Biochemist: How does a small helical binder grip a surface where a few greasy side chains lie among arginines and lysines? It has to cover the hydrocarbon while leaving the charges with water or a partner. The target is large ribosomal subunit protein bL17, from the Terrabacteria group.

Target sequence: MRHRLGNRKLSKPTDQRLALLRSIVRSLFINGKVEVTLTRAKEAKKMAERLIAFTKKNDLNARRKVAKVLPDRQVITQIFKTFPERFEGRAGGFTRITKTGTRVGDAAPMALLELV

Starting minibinder: MRHPFLKSLSLEQLERLHAAGLAVWEEIMEGPPTEENKRRQEAVDSLGMDLNAEMAEKRREQAQ

Backbone model:
Amino acid sequence: MRHRLGNRKLSKPTDQRLALLRSIVRSLFINGKVEVTLTRAKEAKKMAERLIAFTKKNDLNARRKVAKVLPDRQVITQIFKTFPERFEGRAGGFTRITKTGTRVGDAAPMALLELV
Amino acid sequence: MRHPFLKSLSLEQLERLHAAGLAVWEEIMEGPPTEENKRRQEAVDSLGMDLNAEMAEKRREQAQ
Repeated sequence: MRHRLGNRKLSKPTDQRLALLRSIVRSLFINGKVEVTLTRAKEAKKMAERLIAFTKKNDLNARRKVAKVLPDRQVITQIFKTFPERFEGRAGGFTRITKTGTRVGDAAPMALLELV
Repeated sequence: MRHPFLKSLSLEQLERLHAAGLAVWEEIMEGPPTEENKRRQEAVDSLGMDLNAEMAEKRREQAQ
């Protein structure tokens, strides 16, 4: 146990948030785009661009680090095959966010997160 | 020191071994999702950590 604060394992919002972000990034990489709330798009963009930068490195540690975040062998294989060429010559700005309006139920600001 | 064999190699030899590891990684990832391939992936991951550590050490020595 890394640390104990007198509490048992809790259902933590951070664990659920990370799982949601990883799912968004997985969908972005599979489909090239994903529509989510603006807040989630901004968070997912940070994670996605870090992973894309790793796909451009030609070393085993980069592959290991991406696999820890996205343990989906098909997605991993495809992004290491295709992203180096797709993003050749770019040092950043691998994704963009476009505002798409508001969600009907709660009027949440929505955005399209997509690979450039 | 994790691996006396790796420590005995030159940076150029370590870089060749690392390139071979990348090729093996690709074969493992394109293969079937068996428990054996999962163990192979873990082994290649471990090799990568050892190689990167030793190559970083050798590069520091050469940068002086």

Structural biologist: The structures and binding effects we discuss are all computed, not measured. The binder's second helix lies against target Leu60, Arg63 and Ile76, and its third helix meets target Asn61 and Arg64. Each variant is compared with the working design, meaning the best so far.

Biochemist: Would G21Q disrupt binding to the target?

Structural biologist: Yes, predicted binding is severely disrupted. Binder Gly21, in the second helix, just grazes target Leu60, and with glutamine no reliable binding arrangement emerges. There may be too little room for a side chain. We keep the starting design.

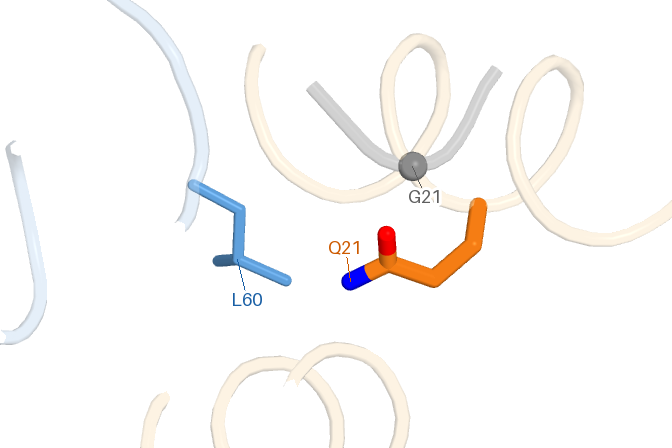
G21Q beside target Leu60, with the old residue in gray, the new one in orange and the target's residues in blue. Only one of the repeated predictions is pictured each time, with dashes for its possible hydrogen bonds; only those that persist from model to model count as bonds in the text.

Biochemist: Is G48I harmful or helpful to the complex?

Structural biologist: Very harmful, by prediction. Binder Gly48, in the third helix, lightly touches target Leu60 and Asn61, and the isoleucine variant cannot be placed with confidence. A branched side chain plausibly holds the helix away from the target, so glycine stays.

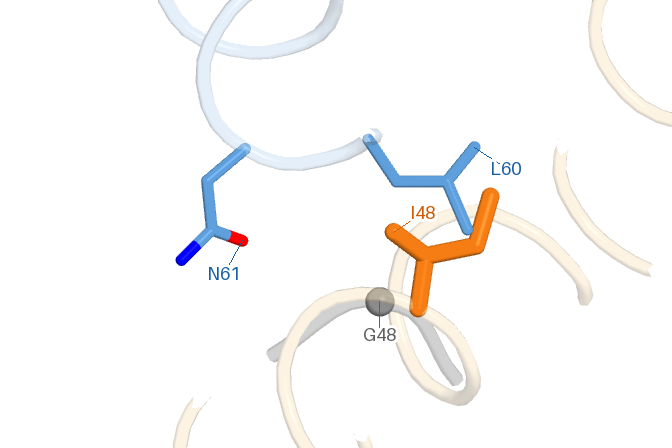
G48I laid onto the earlier design's pose, near target Leu60 and Asn61.

Biochemist: Rank M29V against the working design: which binds more strongly?

Structural biologist: The working design, by a wide predicted margin. Binder Met29, late in the second helix, rests against target Arg73 and Ile76. With valine the binder sits differently, and Val29 meets target Gln16 and Leu20. Valine may be too short to make the original contacts.

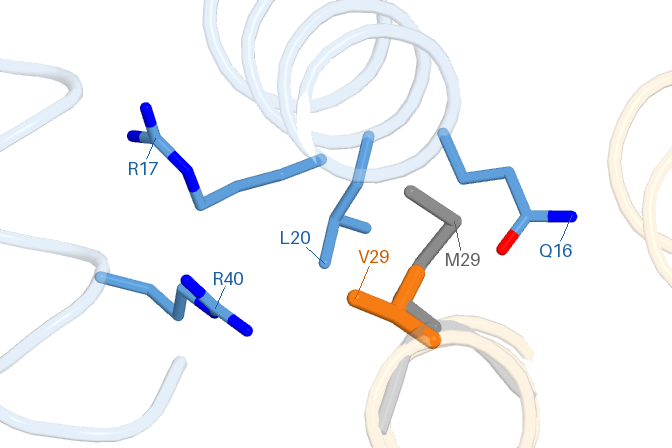
M29V with the old binder laid onto the new pose, near target Gln16, Arg17, Leu20 and Arg40.

Biochemist: Is M29R something I'd regret ordering, binding-wise?

Structural biologist: Probably; computed binding gets far worse, and no convincing complex forms. Arginine has the length, but it would bring a positive charge up to target Arg73 and the nonpolar Ile76. The position seems to need both reach and hydrophobic character.

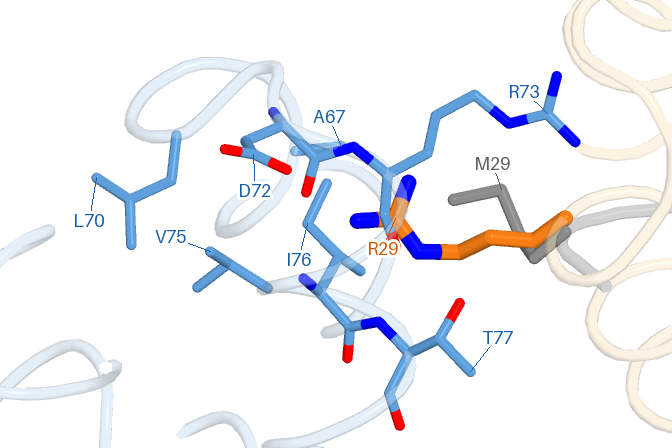
M29R laid onto the earlier design's pose, among target residues including Ala67, Arg73, Ile76 and Thr77.

Biochemist: Would L22A disrupt binding?

Structural biologist: Yes, the expected loss is large. From the second helix, binder Leu22 nestles against target Asn58, Asp59, Leu60 and Arg63. With alanine the binder finds no dependable position, presumably because a lone methyl leaves that space unfilled.

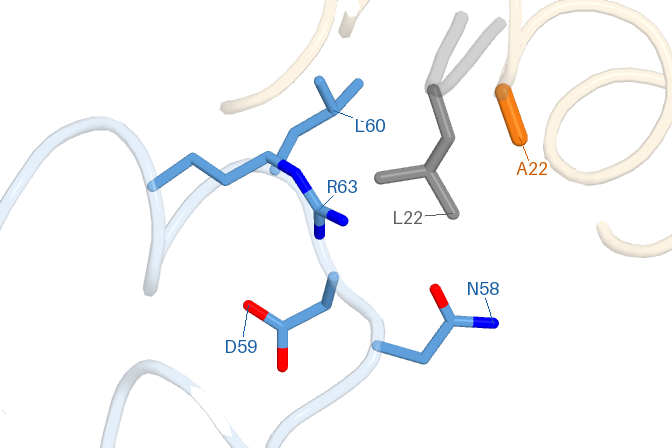
L22A laid onto the earlier design's pose, with target Asn58, Asp59, Leu60 and Arg63.

Biochemist: Are P32S and M49R together harmful or helpful?

Structural biologist: Strongly harmful in the prediction. Binder Pro32, in a loop, brushes target Arg73, while binder Met49, in the third helix, lies along target Arg64. The variant has no trustworthy placement. Repulsion between arginines or a looser loop could be responsible, and the pair doesn't separate them.

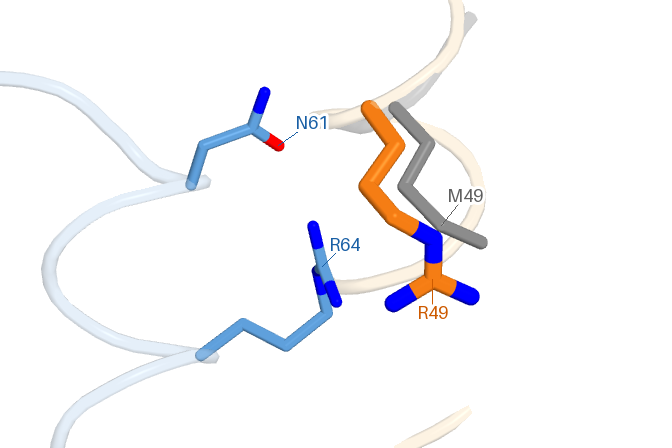
M49R laid onto the earlier design's pose, beside target Asn61 and Arg64.

Biochemist: Which binds more strongly, N52H or the working design?

Structural biologist: Neither; their predicted binding looks equivalent. Histidine leans on target Asn61 from the third helix, as asparagine does. Elsewhere, binder Glu26 gains a salt bridge to target Arg63, and binder Leu22 loses touch with target Asn58. With no clear advantage, we keep Asn52.

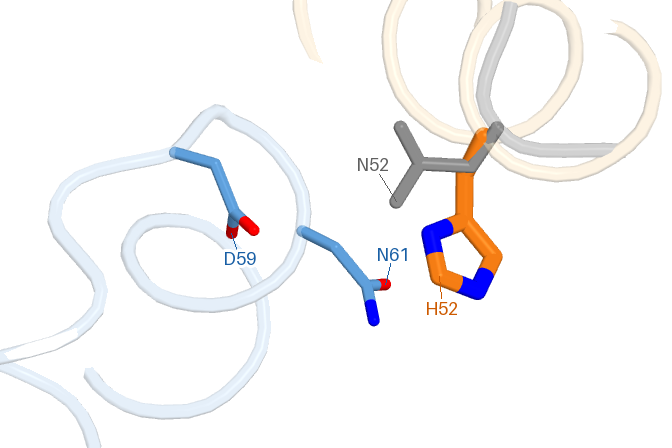
N52H beside target Asp59 and Asn61.

Biochemist: Would I regret ordering L22N?

Structural biologist: Probably; modelled binding falls sharply. Asparagine is near leucine in size, yet the binder no longer settles on the target. Its amide likely prefers water to the place leucine occupies against target Leu60.

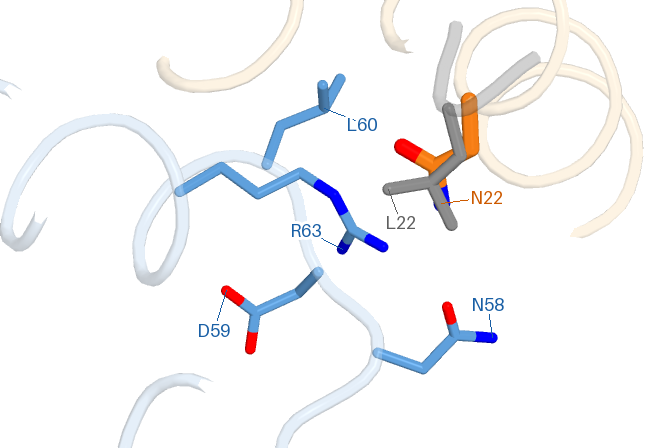
L22N laid onto the earlier design's pose, with target Asn58, Asp59, Leu60 and Arg63.

Biochemist: Would E26D disrupt binding?

Structural biologist: No, it enhances predicted binding. In the working design, Glu26 of the second helix hardly touches target Arg63, whereas aspartate forms a salt bridge with it. The shorter side chain may hold the carboxylate in a better position. Binder Pro33 also gains contact with target Arg73, while binder Leu22 and Asn52 release target Asn58 and Asn61, respectively. E26D joins the working design.

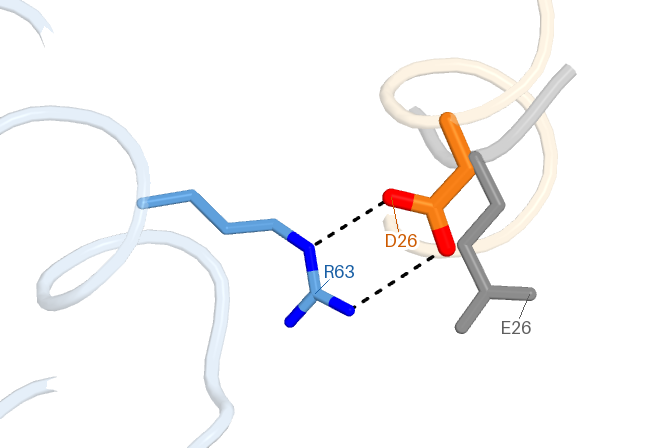
E26D beside target Arg63.

Biochemist: Is L22H with G48Y harmful or helpful?

Structural biologist: It is predicted to be very harmful, with no well-defined complex. Histidine puts a polar ring where binder Leu22 meets target Asp59, Leu60 and Arg63, and tyrosine adds bulk where binder Gly48 skims that same leucine. Either could be enough, and neither is kept.

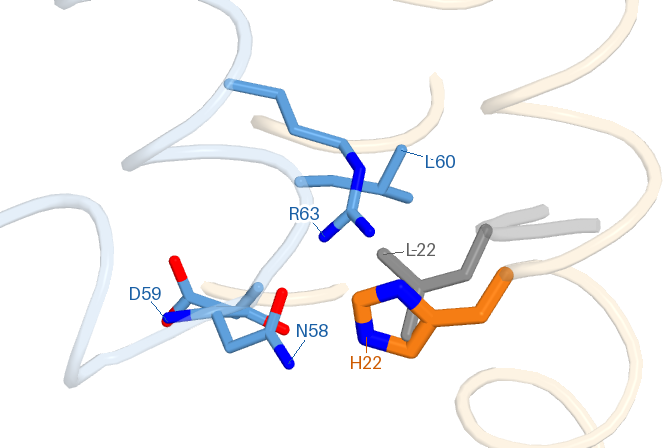
L22H laid onto the earlier design's pose, with target Asn58, Asp59, Leu60 and Arg63.

Biochemist: How does V44I with M49D rank against the working design?

Structural biologist: The working design is expected to bind far more strongly. In its third helix, Val44 grazes target Leu60 and Met49 covers target Arg64, whereas the variant's placement is uncertain. An acid near arginine sounds attractive, but aspartate gives up methionine's long nonpolar surface. Isoleucine might also crowd the interface, so the blame is unresolved.

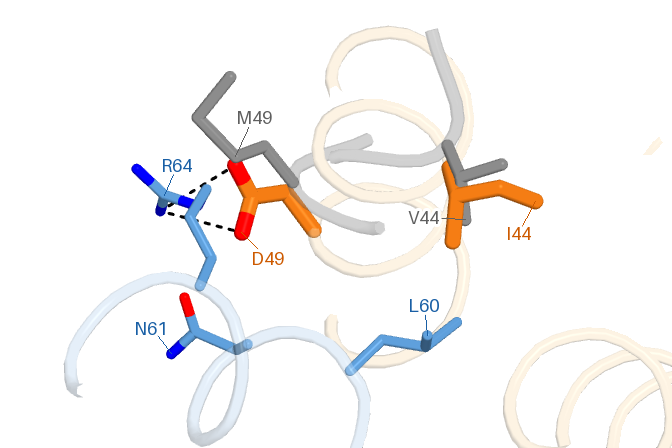
M49D and V44I with target Leu60, Asn61 and Arg64.

Biochemist: Is P33G something I'd regret ordering?

Structural biologist: No, it improves computed binding. This binder loop position goes from resting on target Arg73 to merely brushing it, but binder Leu22 regains target Asn58 and binder Trp25 reaches target Ala67. A more flexible loop may let the second helix seat better. The working design now carries E26D and P33G.

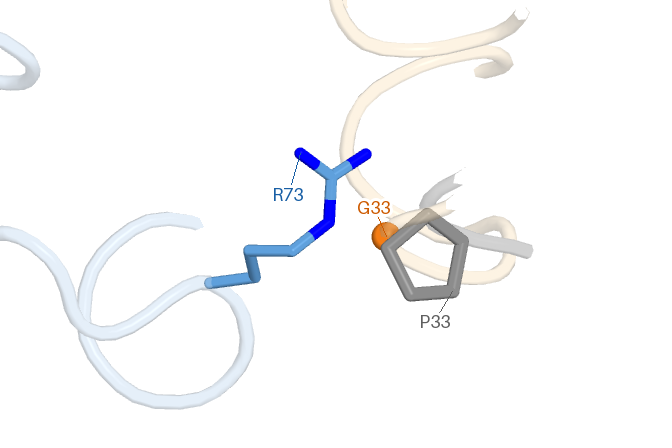
P33G beside target Arg73.

Biochemist: Would L22F with E30K disrupt binding?

Structural biologist: Yes, badly, according to the prediction. The binder changes position, and its Phe22 lies on target Leu20, Ser23, Ile24, Val34 and Val36, away from leucine's old partners. Binder Glu30, in the second helix, touches target Thr77 and forms a salt bridge with target Lys81; Lys30 has no lasting partner. Both added bulk and charge reversal could contribute.

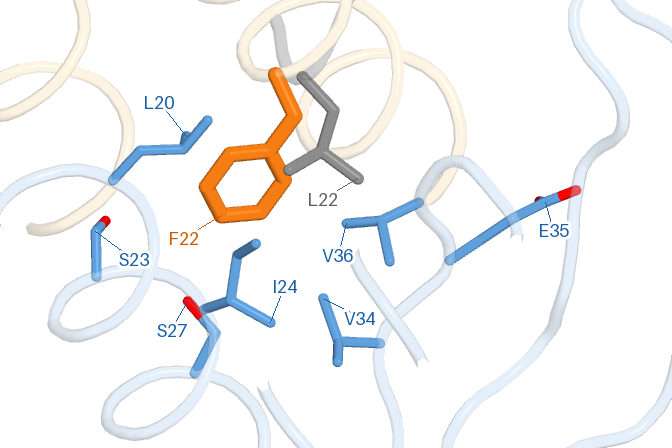
L22F with the old binder laid onto the new pose, near target Leu20, Ser23, Ile24, Val34 and Val36.

Biochemist: Is Q41L harmful or helpful?

Structural biologist: Harmful to predicted binding. Binder Gln41, in the third helix, hydrogen bonds to target Arg73. Leucine's side chain cannot do so and only skims the arginine, and binder Trp25 loses target Ala67 as well. The polar contact appears useful, and glutamine stays.

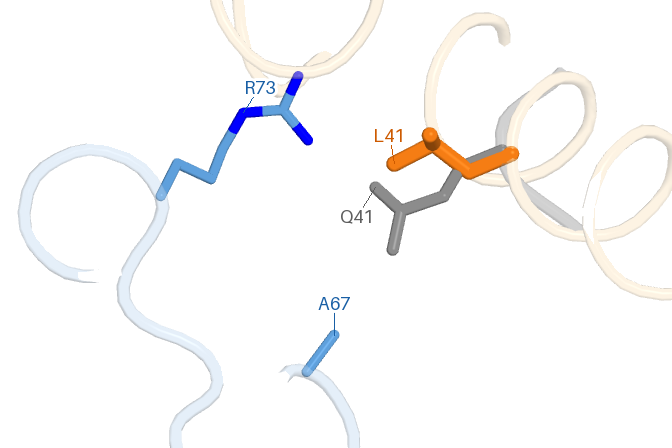
Q41L with target Ala67 and Arg73.

Biochemist: Rank M29N against the working design.

Structural biologist: The working design binds much more strongly in the model. Binder Asn29 still lies against target Arg73 and adds hydrogen bonds to its backbone and to target Thr77. However, methionine's contact with target Ile76 disappears, and binder Leu22 and Trp25 lose target Asn58 and Ala67. The new hydrogen bonds apparently don't repay the lost nonpolar packing.

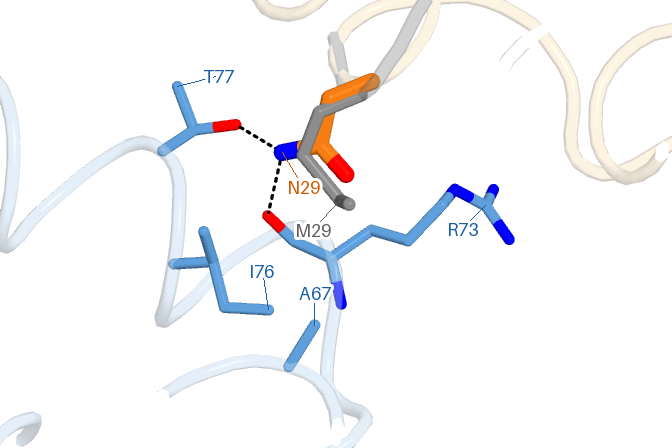
M29N with target Ala67, Arg73, Ile76 and Thr77.

Biochemist: Would I regret ordering E57R?

Structural biologist: Not really; predicted binding is about unchanged. Neither residue at this third-helix position keeps in contact with the target, which probably explains the tolerance. A backbone hydrogen bond from binder Gly31 to target Arg73 drops out, and the replacement isn't carried forward.

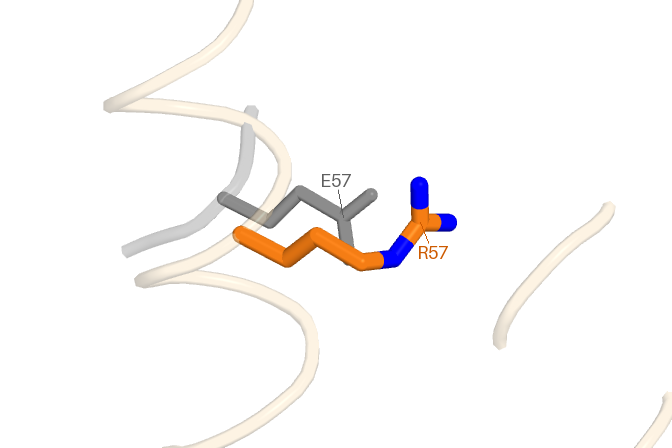
E57R, with no target residue close enough to be drawn.

Biochemist: Would D26E with G48N disrupt binding?

Structural biologist: Yes, computed binding is far poorer, with no credible docking. D26E removes the binder aspartate that pairs with target Arg63, and G48N adds a side chain next to target Leu60. Since the starting design docks with Glu26, I suspect crowding at binder position 48, though this variant doesn't isolate it.

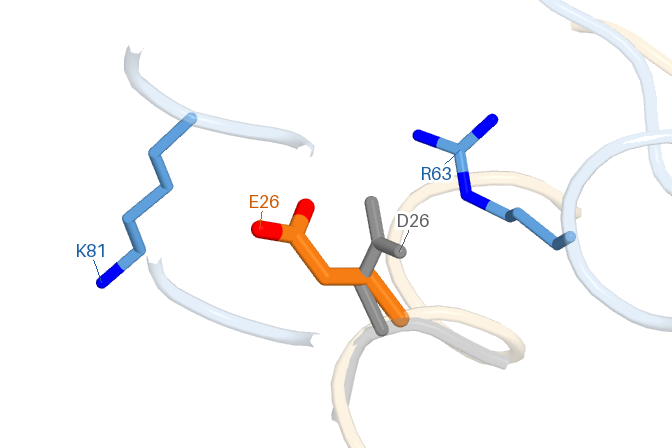
D26E laid onto the earlier design's pose, with target Arg63 and Lys81.

Biochemist: Is L22F alone harmful or helpful?

Structural biologist: Very harmful, as modelled. Even with its Glu30 intact, the binder has no reliable placement. Phenylalanine is hydrophobic, but its ring seems a poor fit for the space leucine fills among target Asn58, Asp59, Leu60 and Arg63.

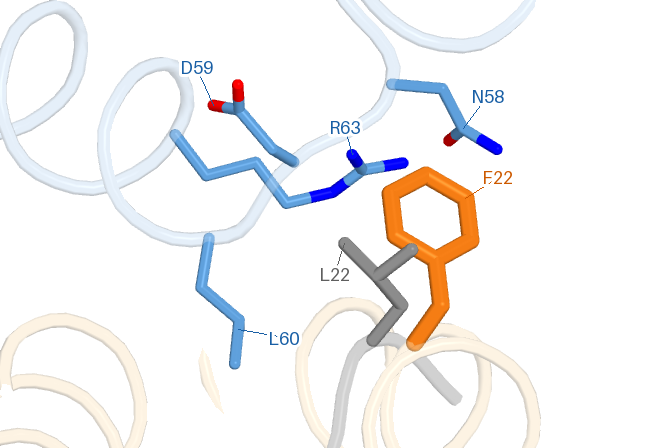
L22F laid onto the earlier design's pose, with target Asn58, Asp59, Leu60 and Arg63.

Biochemist: Which binds more strongly, F5W with G31Q or the working design?

Structural biologist: The variant appears stronger in the prediction, so both replacements are kept. Binder position 5, in the first helix, has no persistent target contact with either ring. In the loop, binder Gln31 makes the same backbone hydrogen bond to target Arg73 as glycine. The contacts don't explain the gain, and neither replacement can take sole credit.

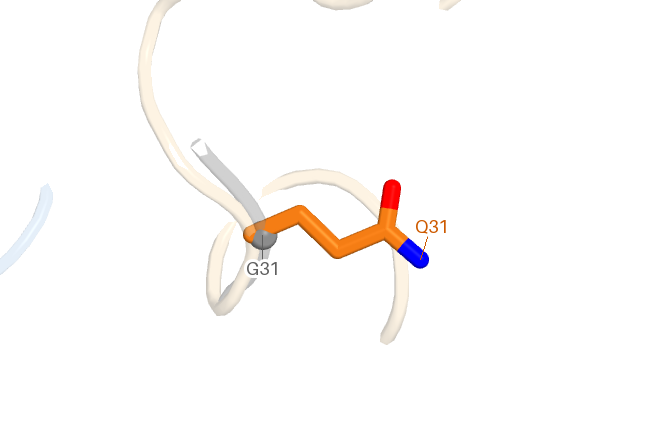
G31Q, with no target residue close enough to be drawn.

Biochemist: Which design is best overall?

Structural biologist: The one carrying F5W, E26D, G31Q and P33G. It is predicted to bind far better than the start, and its interface is modelled with confidence.

Final sequence: MRHPWLKSLSLEQLERLHAAGLAVWDEIMEQPGTEENKRRQEAVDSLGMDLNAEMAEKRREQAQ

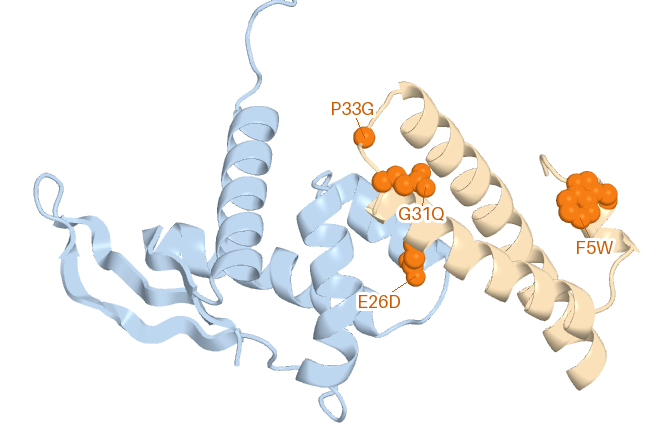
The whole final complex, with the target in pale blue, the binder in pale orange and the side chains that differ from the start as orange spheres.

Biochemist: So what does this target want from a binder?

Structural biologist: The predictions favor a closely fitted nonpolar core on the binder's second helix. That means leucine at 22 against target Leu60 and its neighbors, and a long, uncharged methionine at 29 against target Arg73 and Ile76. Binder His18, Trp25 and Asp45 also line the interface, though no variant tests them. Binder Met49 covers target Arg64, but is only replaced alongside other changes.

Around that core, they favor polar partners for the target's positive charges: binder Asp26 for Arg63, binder Glu30 for Lys81, and binder Gln41 and the backbone at 28 and 31 for Arg73. Glycine is preferred to proline at binder loop position 33.

They argue against adding bulk at binder Gly21 or Gly48, making Leu22 smaller, polar or aromatic, and shortening or charging Met29, even when the replacement offers new hydrogen bonds.